Nanobody variants against a bacterial toxin-antitoxin translational repressor

The surface this nanobody covers lies near the N-terminus of its target, the cytotoxic translational repressor of a bacterial toxin-antitoxin stability system. It runs from a short strand through a helix and a loop to the start of a second helix, and it mixes hydrophobic, polar and positively charged side chains. All structures and outcomes here come from computational prediction, not from an assay.

Target sequence: MKPISYTRAAIKALQRMPANTSARIVGKIEAYAADPASQANNVKALKGRDGIRLRVGDWRVIMEDGVVLAVLEIGPRGGVYE

Starting nanobody: EVQLVESGGGLVQPGRSLTLSCAASGFTFSSYDMTWYRQAPGKQRELVAFIGGGTTLYADSVKGRFTISRDNAKNSIYLQMNSLRPEDTALYYCAADKISDTITIGKADYWGQGTQVTVSS

Here is the predicted structure of the unmutated complex.
Amino acid sequence: MKPISYTRAAIKALQRMPANTSARIVGKIEAYAADPASQANNVKALKGRDGIRLRVGDWRVIMEDGVVLAVLEIGPRGGVYE
Amino acid sequence: EVQLVESGGGLVQPGRSLTLSCAASGFTFSSYDMTWYRQAPGKQRELVAFIGGGTTLYADSVKGRFTISRDNAKNSIYLQMNSLRPEDTALYYCAADKISDTITIGKADYWGQGTQVTVSS
């Protein structure tokens, strides 16, 4: 499985969520890191910048998929991540 | 020379408790994030608990049962494991990663050799 790095902001966002919500988000991030094809229906390229957006229910995860999967931001649907 | 030495593992019955310790040497302890990982036979290594920069993280499977703590004066971290279940059976590793603007899971600068925890009737 590819290593996953989280910004401190992404970690703080996860910690402010209910436990079941953060677990679902982390599980989808890890599934992507193990096999990106498994999440293909939930992933889109970001418009106007490098990176991808992973959809998990009402949440969006901004990531860059390199040698390390970089989780940059996690926020609710309808924010600046759209 | 960097060393991370885990201790406190053993065979315990379900529902019991263990405390794991990890003693670090060979680096400036306060400059590193510290993590407990575990690996059961036939499974991938997984995060158990992280401590660094005033932040703690836990795997959902252990949240509420396990507590990570850190004592910079003793260059050590600890894992208090309560309400142990058979699925907690694994080799438990401590790991150190230099503090940066990110937290990385799945790799680290330094790894311990691990201590075995077996939870069985």

Residues are numbered sequentially along each chain, not by an antibody scheme. Each mutant is built on and compared with the current lead, which at first is the starting design.

T55D, in CDR2, is predicted to be tolerated, with no gain, and is not kept. It replaces a small neutral side chain with a carboxylate. The model cannot place either nanobody reliably on the target, so there is no evidence that the new charge finds a partner.

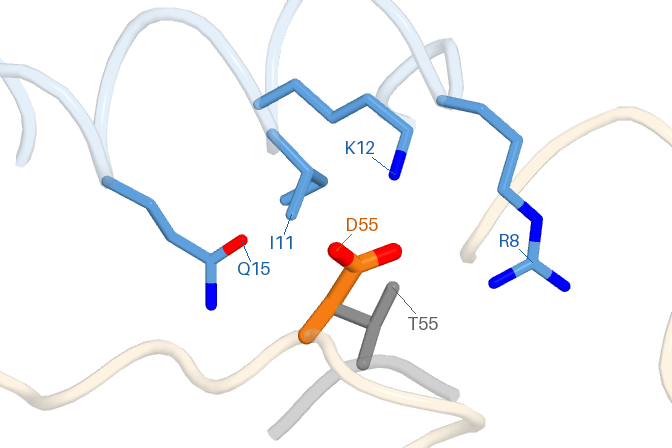
T55D with target Arg8, Ile11, Lys12 and Gln15, showing the old side chain in gray, the new one in orange and target residues in blue. Here and below, any dashes link polar atoms that lie close in one sampled model; some don't hold up in repeat predictions, and the text doesn't count them.

I103G, in CDR3, is predicted to weaken binding. Glycine removes a branched hydrophobic side chain and makes the backbone more flexible. Either change could be costly, but with the docking uncertain before and after, the cause remains open.

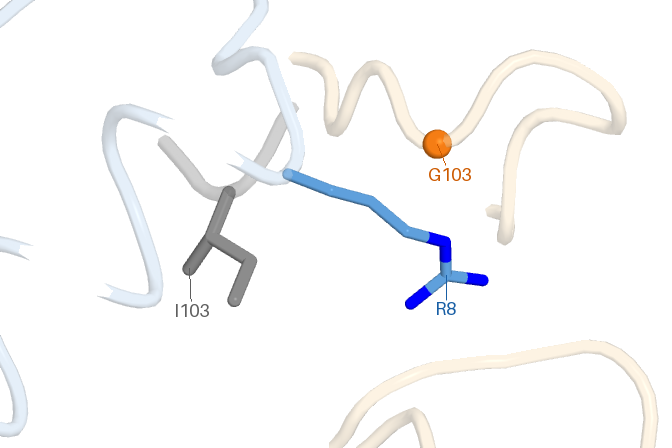
I103G beside target Arg8, with the old binder laid onto the new pose.

T102I, one residue earlier, is computed to be unfavorable. Isoleucine keeps threonine's branching but is larger and has no hydroxyl. Again there are no dependable contacts to explain the result, and the starting design remains the current lead.

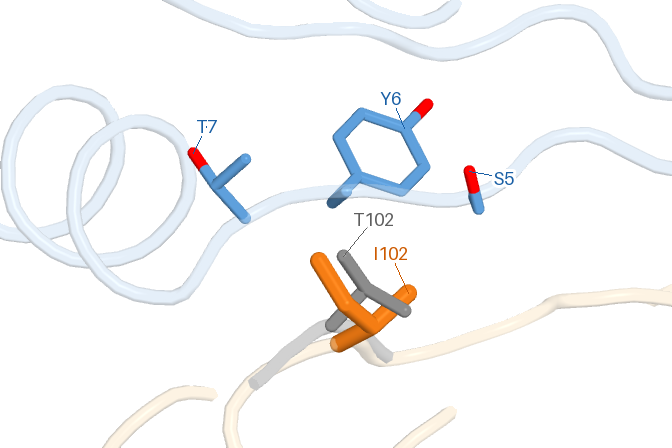
T102I with target Ser5, Tyr6 and Thr7.

K107L, further along CDR3, is predicted to strengthen binding, and this mutant becomes the current lead. The nanobody now takes a credible position on the target, with its Leu107 against target Pro3. Leucine is a reasonable partner for the nonpolar proline ring, though the gain may reflect the settling of the whole interface more than this particular contact.

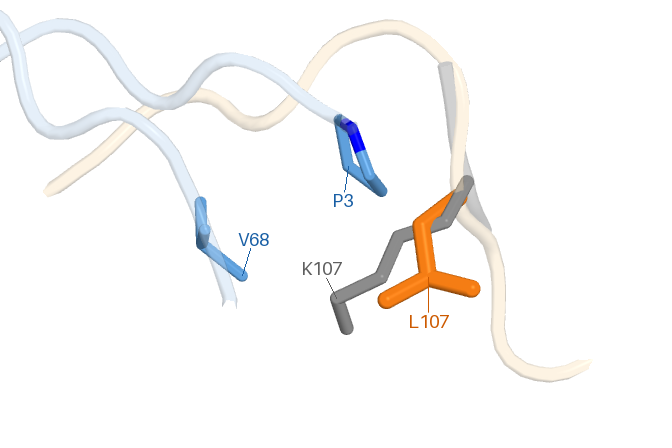
K107L with target Pro3 and Val68.

With T104V, also in CDR3, the nanobody is less likely to bind, by the model. Its Thr104 only grazes Ile4 and Ser5 of the target strand, yet exchanging the hydroxyl for a methyl group leaves the complex without a reliable arrangement. Such light contacts do not account for the loss, and the mutant is set aside.

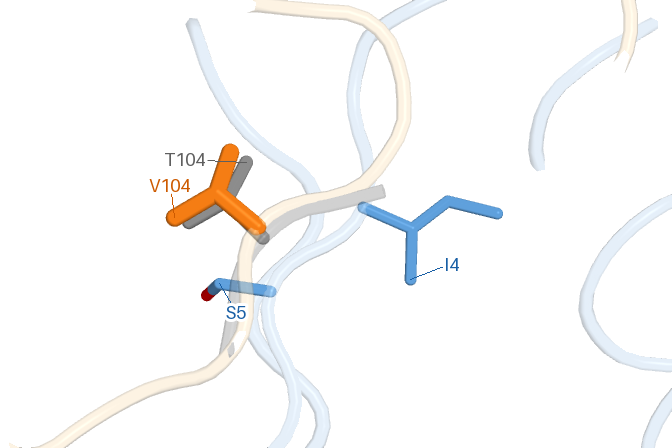
T104V beside target Ile4 and Ser5.

L57Y, in CDR2, leaves predicted binding about the same. Where the binder's leucine rests on target Ile11, the longer tyrosine also reaches Leu14 and Gln15 on the same helix, and the backbone of binder Gly52 gains a hydrogen bond to target Arg8. The broader contact brings no computed advantage here, so the current lead is unchanged.

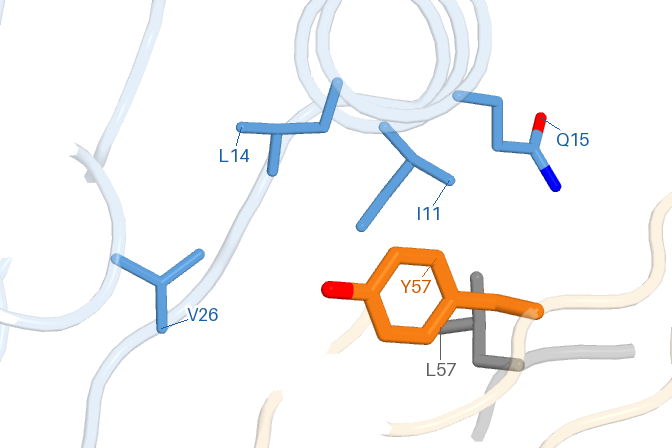
L57Y with target Ile11, Leu14, Gln15 and Val26.

Y58K, at the next CDR2 position, is predicted to be damaging and is not adopted. Binder Tyr58 has no consistent contact with the target, but with lysine in its place the docking becomes uncertain. No lost side-chain contact explains this, so the effect may be indirect.

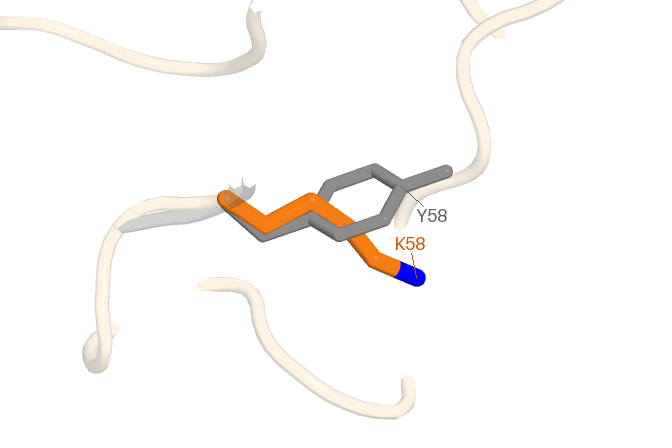
Y58K, with the variant laid onto the earlier design's pose and no target residue near enough to draw.

L57Y/Y58K/T104V is predicted to be advantageous and becomes the current lead, although none of its mutations helps alone. Binder Tyr57 lies against target Ile11 and Gln15, the backbone of Lys58 hydrogen bonds to that same glutamine, and Val104 sits against target Ser5, which threonine only grazes.

The interface also changes elsewhere. Binder Phe50 meets target Ile11, the Gly52 backbone bonds to target Arg8, and framework Asp60 bonds to target Ser22. Meanwhile the binder's Thr56 backbone gives up its bond to Gln15, and Leu107 leaves target Pro3. The combination appears to seat CDR2 and the adjoining framework differently along the helices, and no single mutation can take the credit.

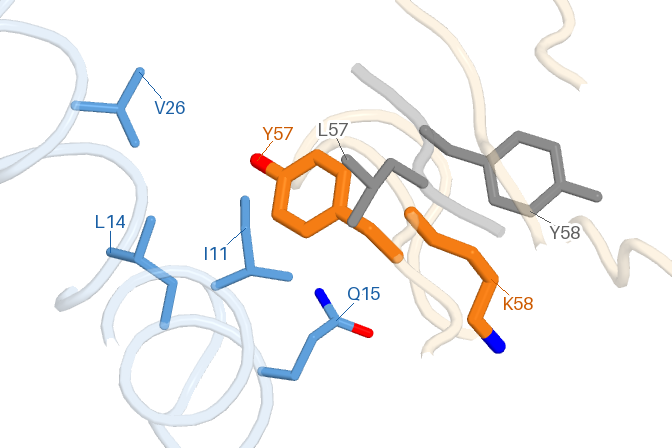
L57Y/Y58K with target Ile11, Leu14, Gln15 and Val26.

T102S is computed to be favorable and is carried forward. Threonine at this CDR3 position presses on target Tyr6 and Thr7, whereas serine only brushes Ser5, Tyr6 and Thr7. Removing a methyl group while keeping the hydroxyl may let the loop lie more comfortably along the target strand. That reading also fits the poorer prediction for the larger isoleucine.

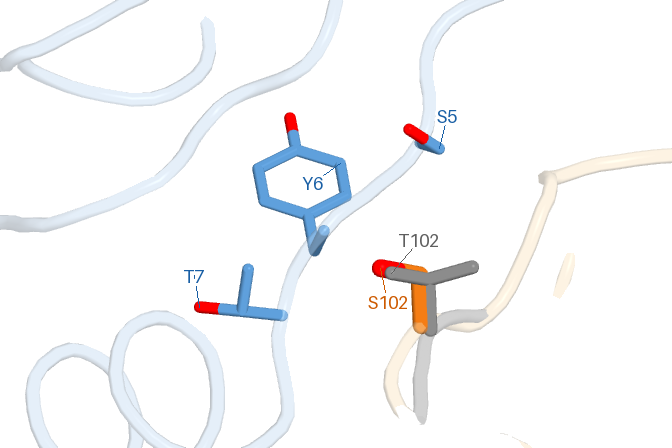
T102S alongside target Ser5, Tyr6 and Thr7.

L107K, which restores the starting residue, is predicted to strengthen binding and joins the current lead. Neither leucine nor lysine holds a contact with the target in this background, so the interface offers no direct explanation. One possibility is that, with the contact to target Pro3 gone, the position faces solvent and suits a charged side chain better.

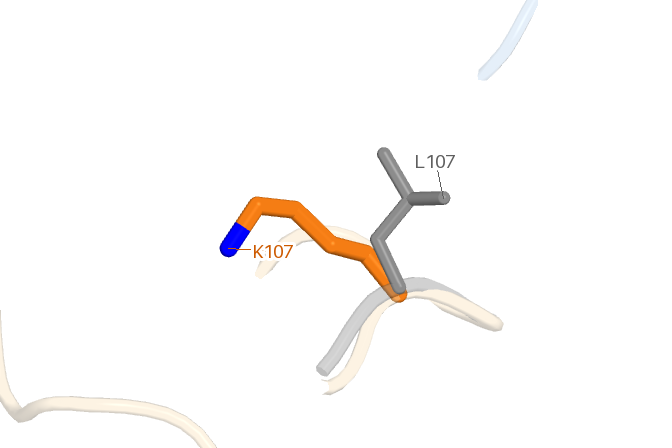
L107K, with no target residue close enough to be shown.

G53E, in CDR2, makes the nanobody less likely to bind, by the model. Glutamate might be expected to pair with target Arg8, but like glycine it makes only glancing contact there. The binder also loses the packing of Phe50 on target Ile11 and the bond from the Gly52 backbone to Arg8, which suggests that the added side chain disturbs this glycine-rich turn. Glycine stays.

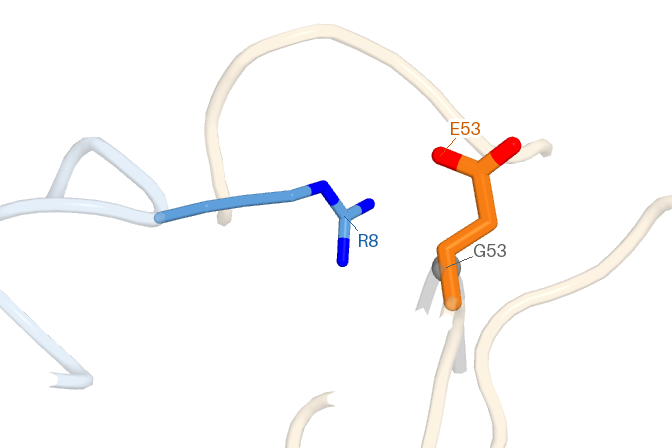
G53E beside target Arg8.

S100I, in CDR3, is computed to be unfavorable and is dropped. The binder's hydrogen bond from this position to target Arg8 uses the backbone and survives the mutation, so the contacts do not explain the decline. A bulky hydrophobic group with nothing to bury itself against may simply suit the loop less well than serine.

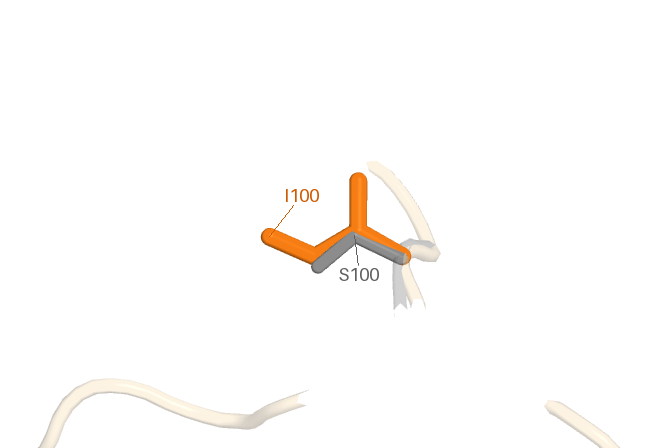
S100I, with no target residue within drawing range.

S102W is predicted to weaken binding greatly. In place of serine's light touch, tryptophan packs against target Ser5, Tyr6 and Thr7 and extends to Ala70 and Leu72, while binder Ile103 picks up target Ile11. A larger contact surface is therefore no guarantee of a better prediction. Together with the isoleucine and threonine results, this suggests that bulk at binder position 102 interferes with the fit of CDR3 along the strand, and serine is retained.

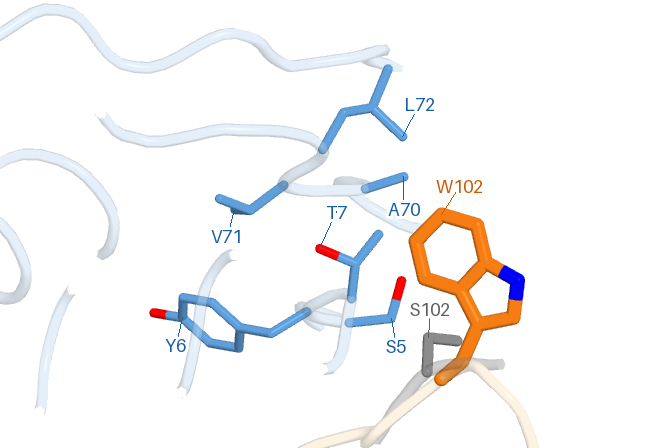
S102W with target Ser5, Tyr6, Thr7, Ala70, Val71 and Leu72.

Y57D is predicted to be severely damaging. In the current lead, binder Tyr57 covers target Ile11, Leu14 and Gln15, whereas aspartate keeps no lasting contact and the nanobody shifts. Binder Gly52 loses its bond to target Arg8, and Asp60 comes away from target Ser22. In the new position, binder Gln44 meets target Met1, and the backbones of binder Phe50 and Val62 bond to target Gln15 and Ser22, respectively, but these do not compensate. A short, charged side chain is probably a poor match for this largely nonpolar patch of helix.

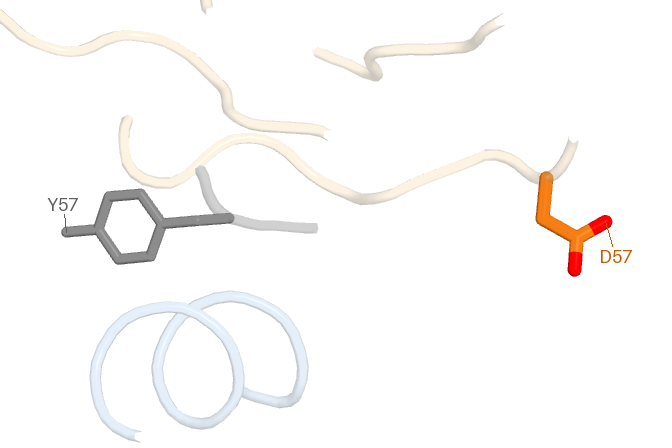
Y57D, with the old binder laid onto the new pose and no target residue near enough to draw.

Y57N leaves the nanobody far less likely to bind, by the model. The ring that covers target Ile11, Leu14 and Gln15 is gone, and no trustworthy docking remains. Asparagine is about the size of aspartate but neutral, so charge alone is unlikely to be the problem at this position. Loss of the broad packing surface fits both results.

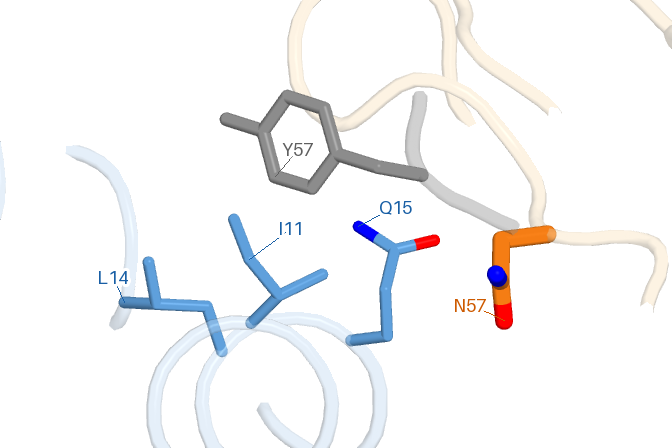
Y57N with target Ile11, Leu14 and Gln15, the variant laid onto the earlier design's pose.

V104T is predicted to be tolerated, with no clear change, and the current lead keeps valine. The two side chains have nearly the same shape, and both rest against target Ser5. The preference for threonine seen in the earlier background has disappeared, and valine is evidently not needed to maintain the present modelled interface.

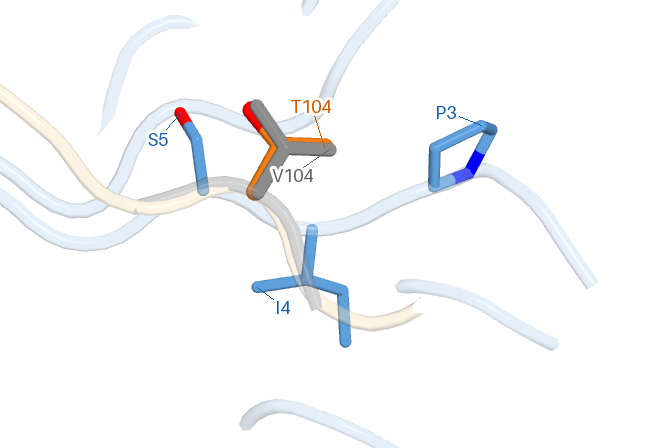
V104T with target Pro3, Ile4 and Ser5.

Y57Q/K58S/S100W is computed to be strongly unfavorable. It changes the binder's tyrosine on the target helix along with the residues whose backbones bond to target Gln15 and Arg8, and the model no longer settles on a binding position. Backbone bonds can in principle survive a substitution, which makes the missing ring a plausible cause, but this mutant cannot separate the three effects.

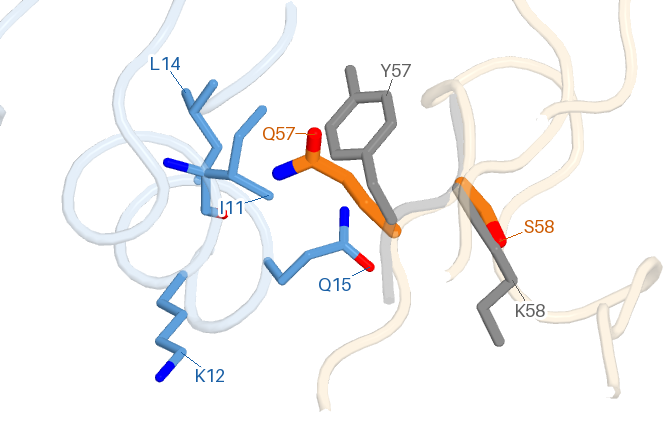
Y57Q/K58S with target Ile11, Lys12, Leu14 and Gln15, the variant laid onto the earlier design's pose.

G53S is predicted to weaken binding and is not kept. Serine skims target Arg8 just as glycine does, so the contacts give no reason for the difference. Since a small neutral side chain and a larger acidic one both do worse, the CDR2 turn may need a backbone shape that glycine adopts most easily.

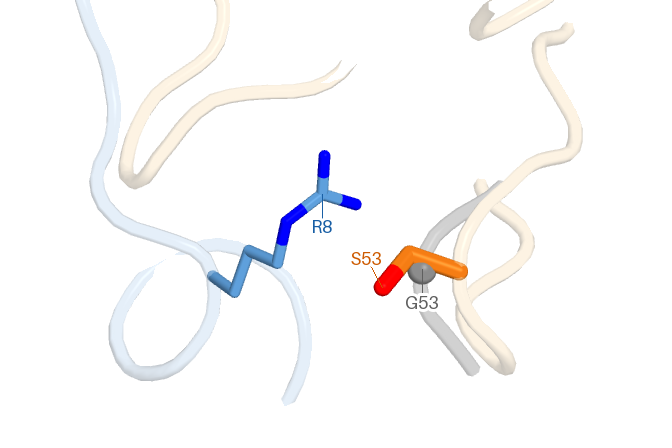
G53S beside target Arg8.

Y57Q on its own is predicted to be highly damaging. The packing of binder Tyr57 on target Ile11, Leu14 and Gln15 gives way to an uncertain docking, so this mutation is enough to produce a large loss like that of Y57Q/K58S/S100W. Glutamine reaches further than asparagine or aspartate, but a flexible polar chain apparently cannot stand in for a nonpolar packing surface.

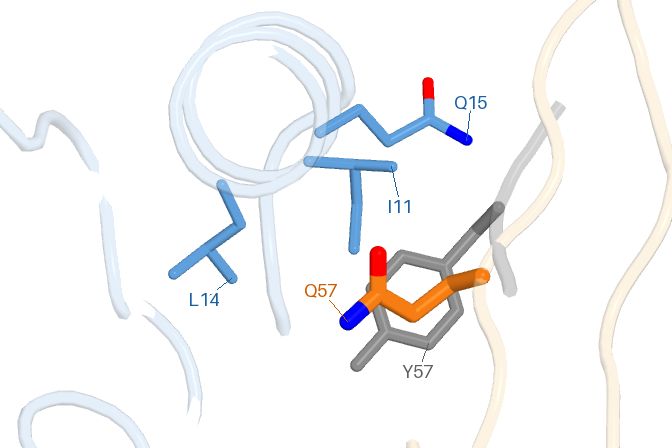
Y57Q with target Ile11, Leu14 and Gln15.

The best design overall is the lead reached with L107K, which differs from the start by L57Y/Y58K/T102S/T104V. By the model it is far more likely to bind than the starting nanobody, although confidence in its predicted interface is only moderate.

Best design: EVQLVESGGGLVQPGRSLTLSCAASGFTFSSYDMTWYRQAPGKQRELVAFIGGGTTYKADSVKGRFTISRDNAKNSIYLQMNSLRPEDTALYYCAADKISDSIVIGKADYWGQGTQVTVSS

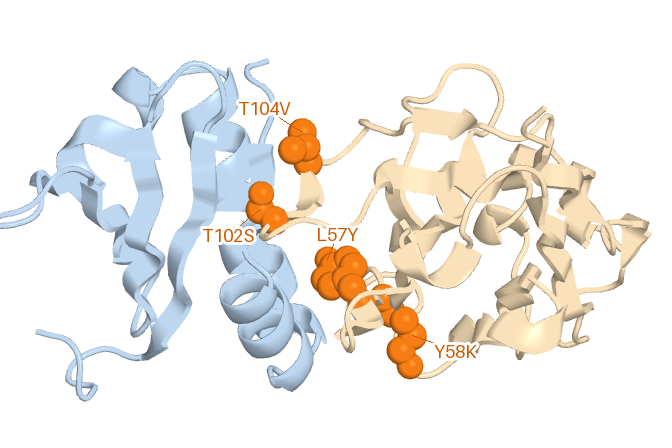
The whole final complex, with the target in pale blue, the binder in pale orange and the side chains that differ from the start as orange spheres.

The predictions favor a binder that covers the target's first helix with aromatic side chains while pairing its backbone with the target strand. On the helix, binder Tyr57 spans target Ile11, Leu14 and Gln15, Phe50 and Thr55 close around Ile11, and the Lys58 backbone bonds to Gln15. Tyr57 and Lys58 are best kept together, since neither helps when introduced alone. In the adjoining framework, polar side chains extend the interface: Asp60 hydrogen bonds to target Ser22 and the Ala23 backbone, while Lys63 bonds to target Ser22 and the Met17 backbone and lies against Ala19.

Along the strand, binder Ile103 and Ile105 make backbone-to-backbone hydrogen bonds with target Tyr6 and Ile4, and these hydrophobic residues pack against target Arg8 and Tyr6, respectively. Between them, either valine or threonine serves at position 104. Target Arg8 is further held by a salt bridge from Asp33 in CDR1 and by the backbones of binder Gly52 and Ser100. Several of these positions, including 33, 50, 60, 63 and 105, are never varied, so their roles rest on the modelled structure alone.

Around these contacts the predictions favor small binder residues, with glycine at 53 and serine at 100 and 102, and they favor lysine at 107 once that position is clear of the target. They argue against aspartate, asparagine or glutamine at 57, a side chain at 53, isoleucine at 100, glycine at 103, and bulk at 102, even when that bulk touches more of the target.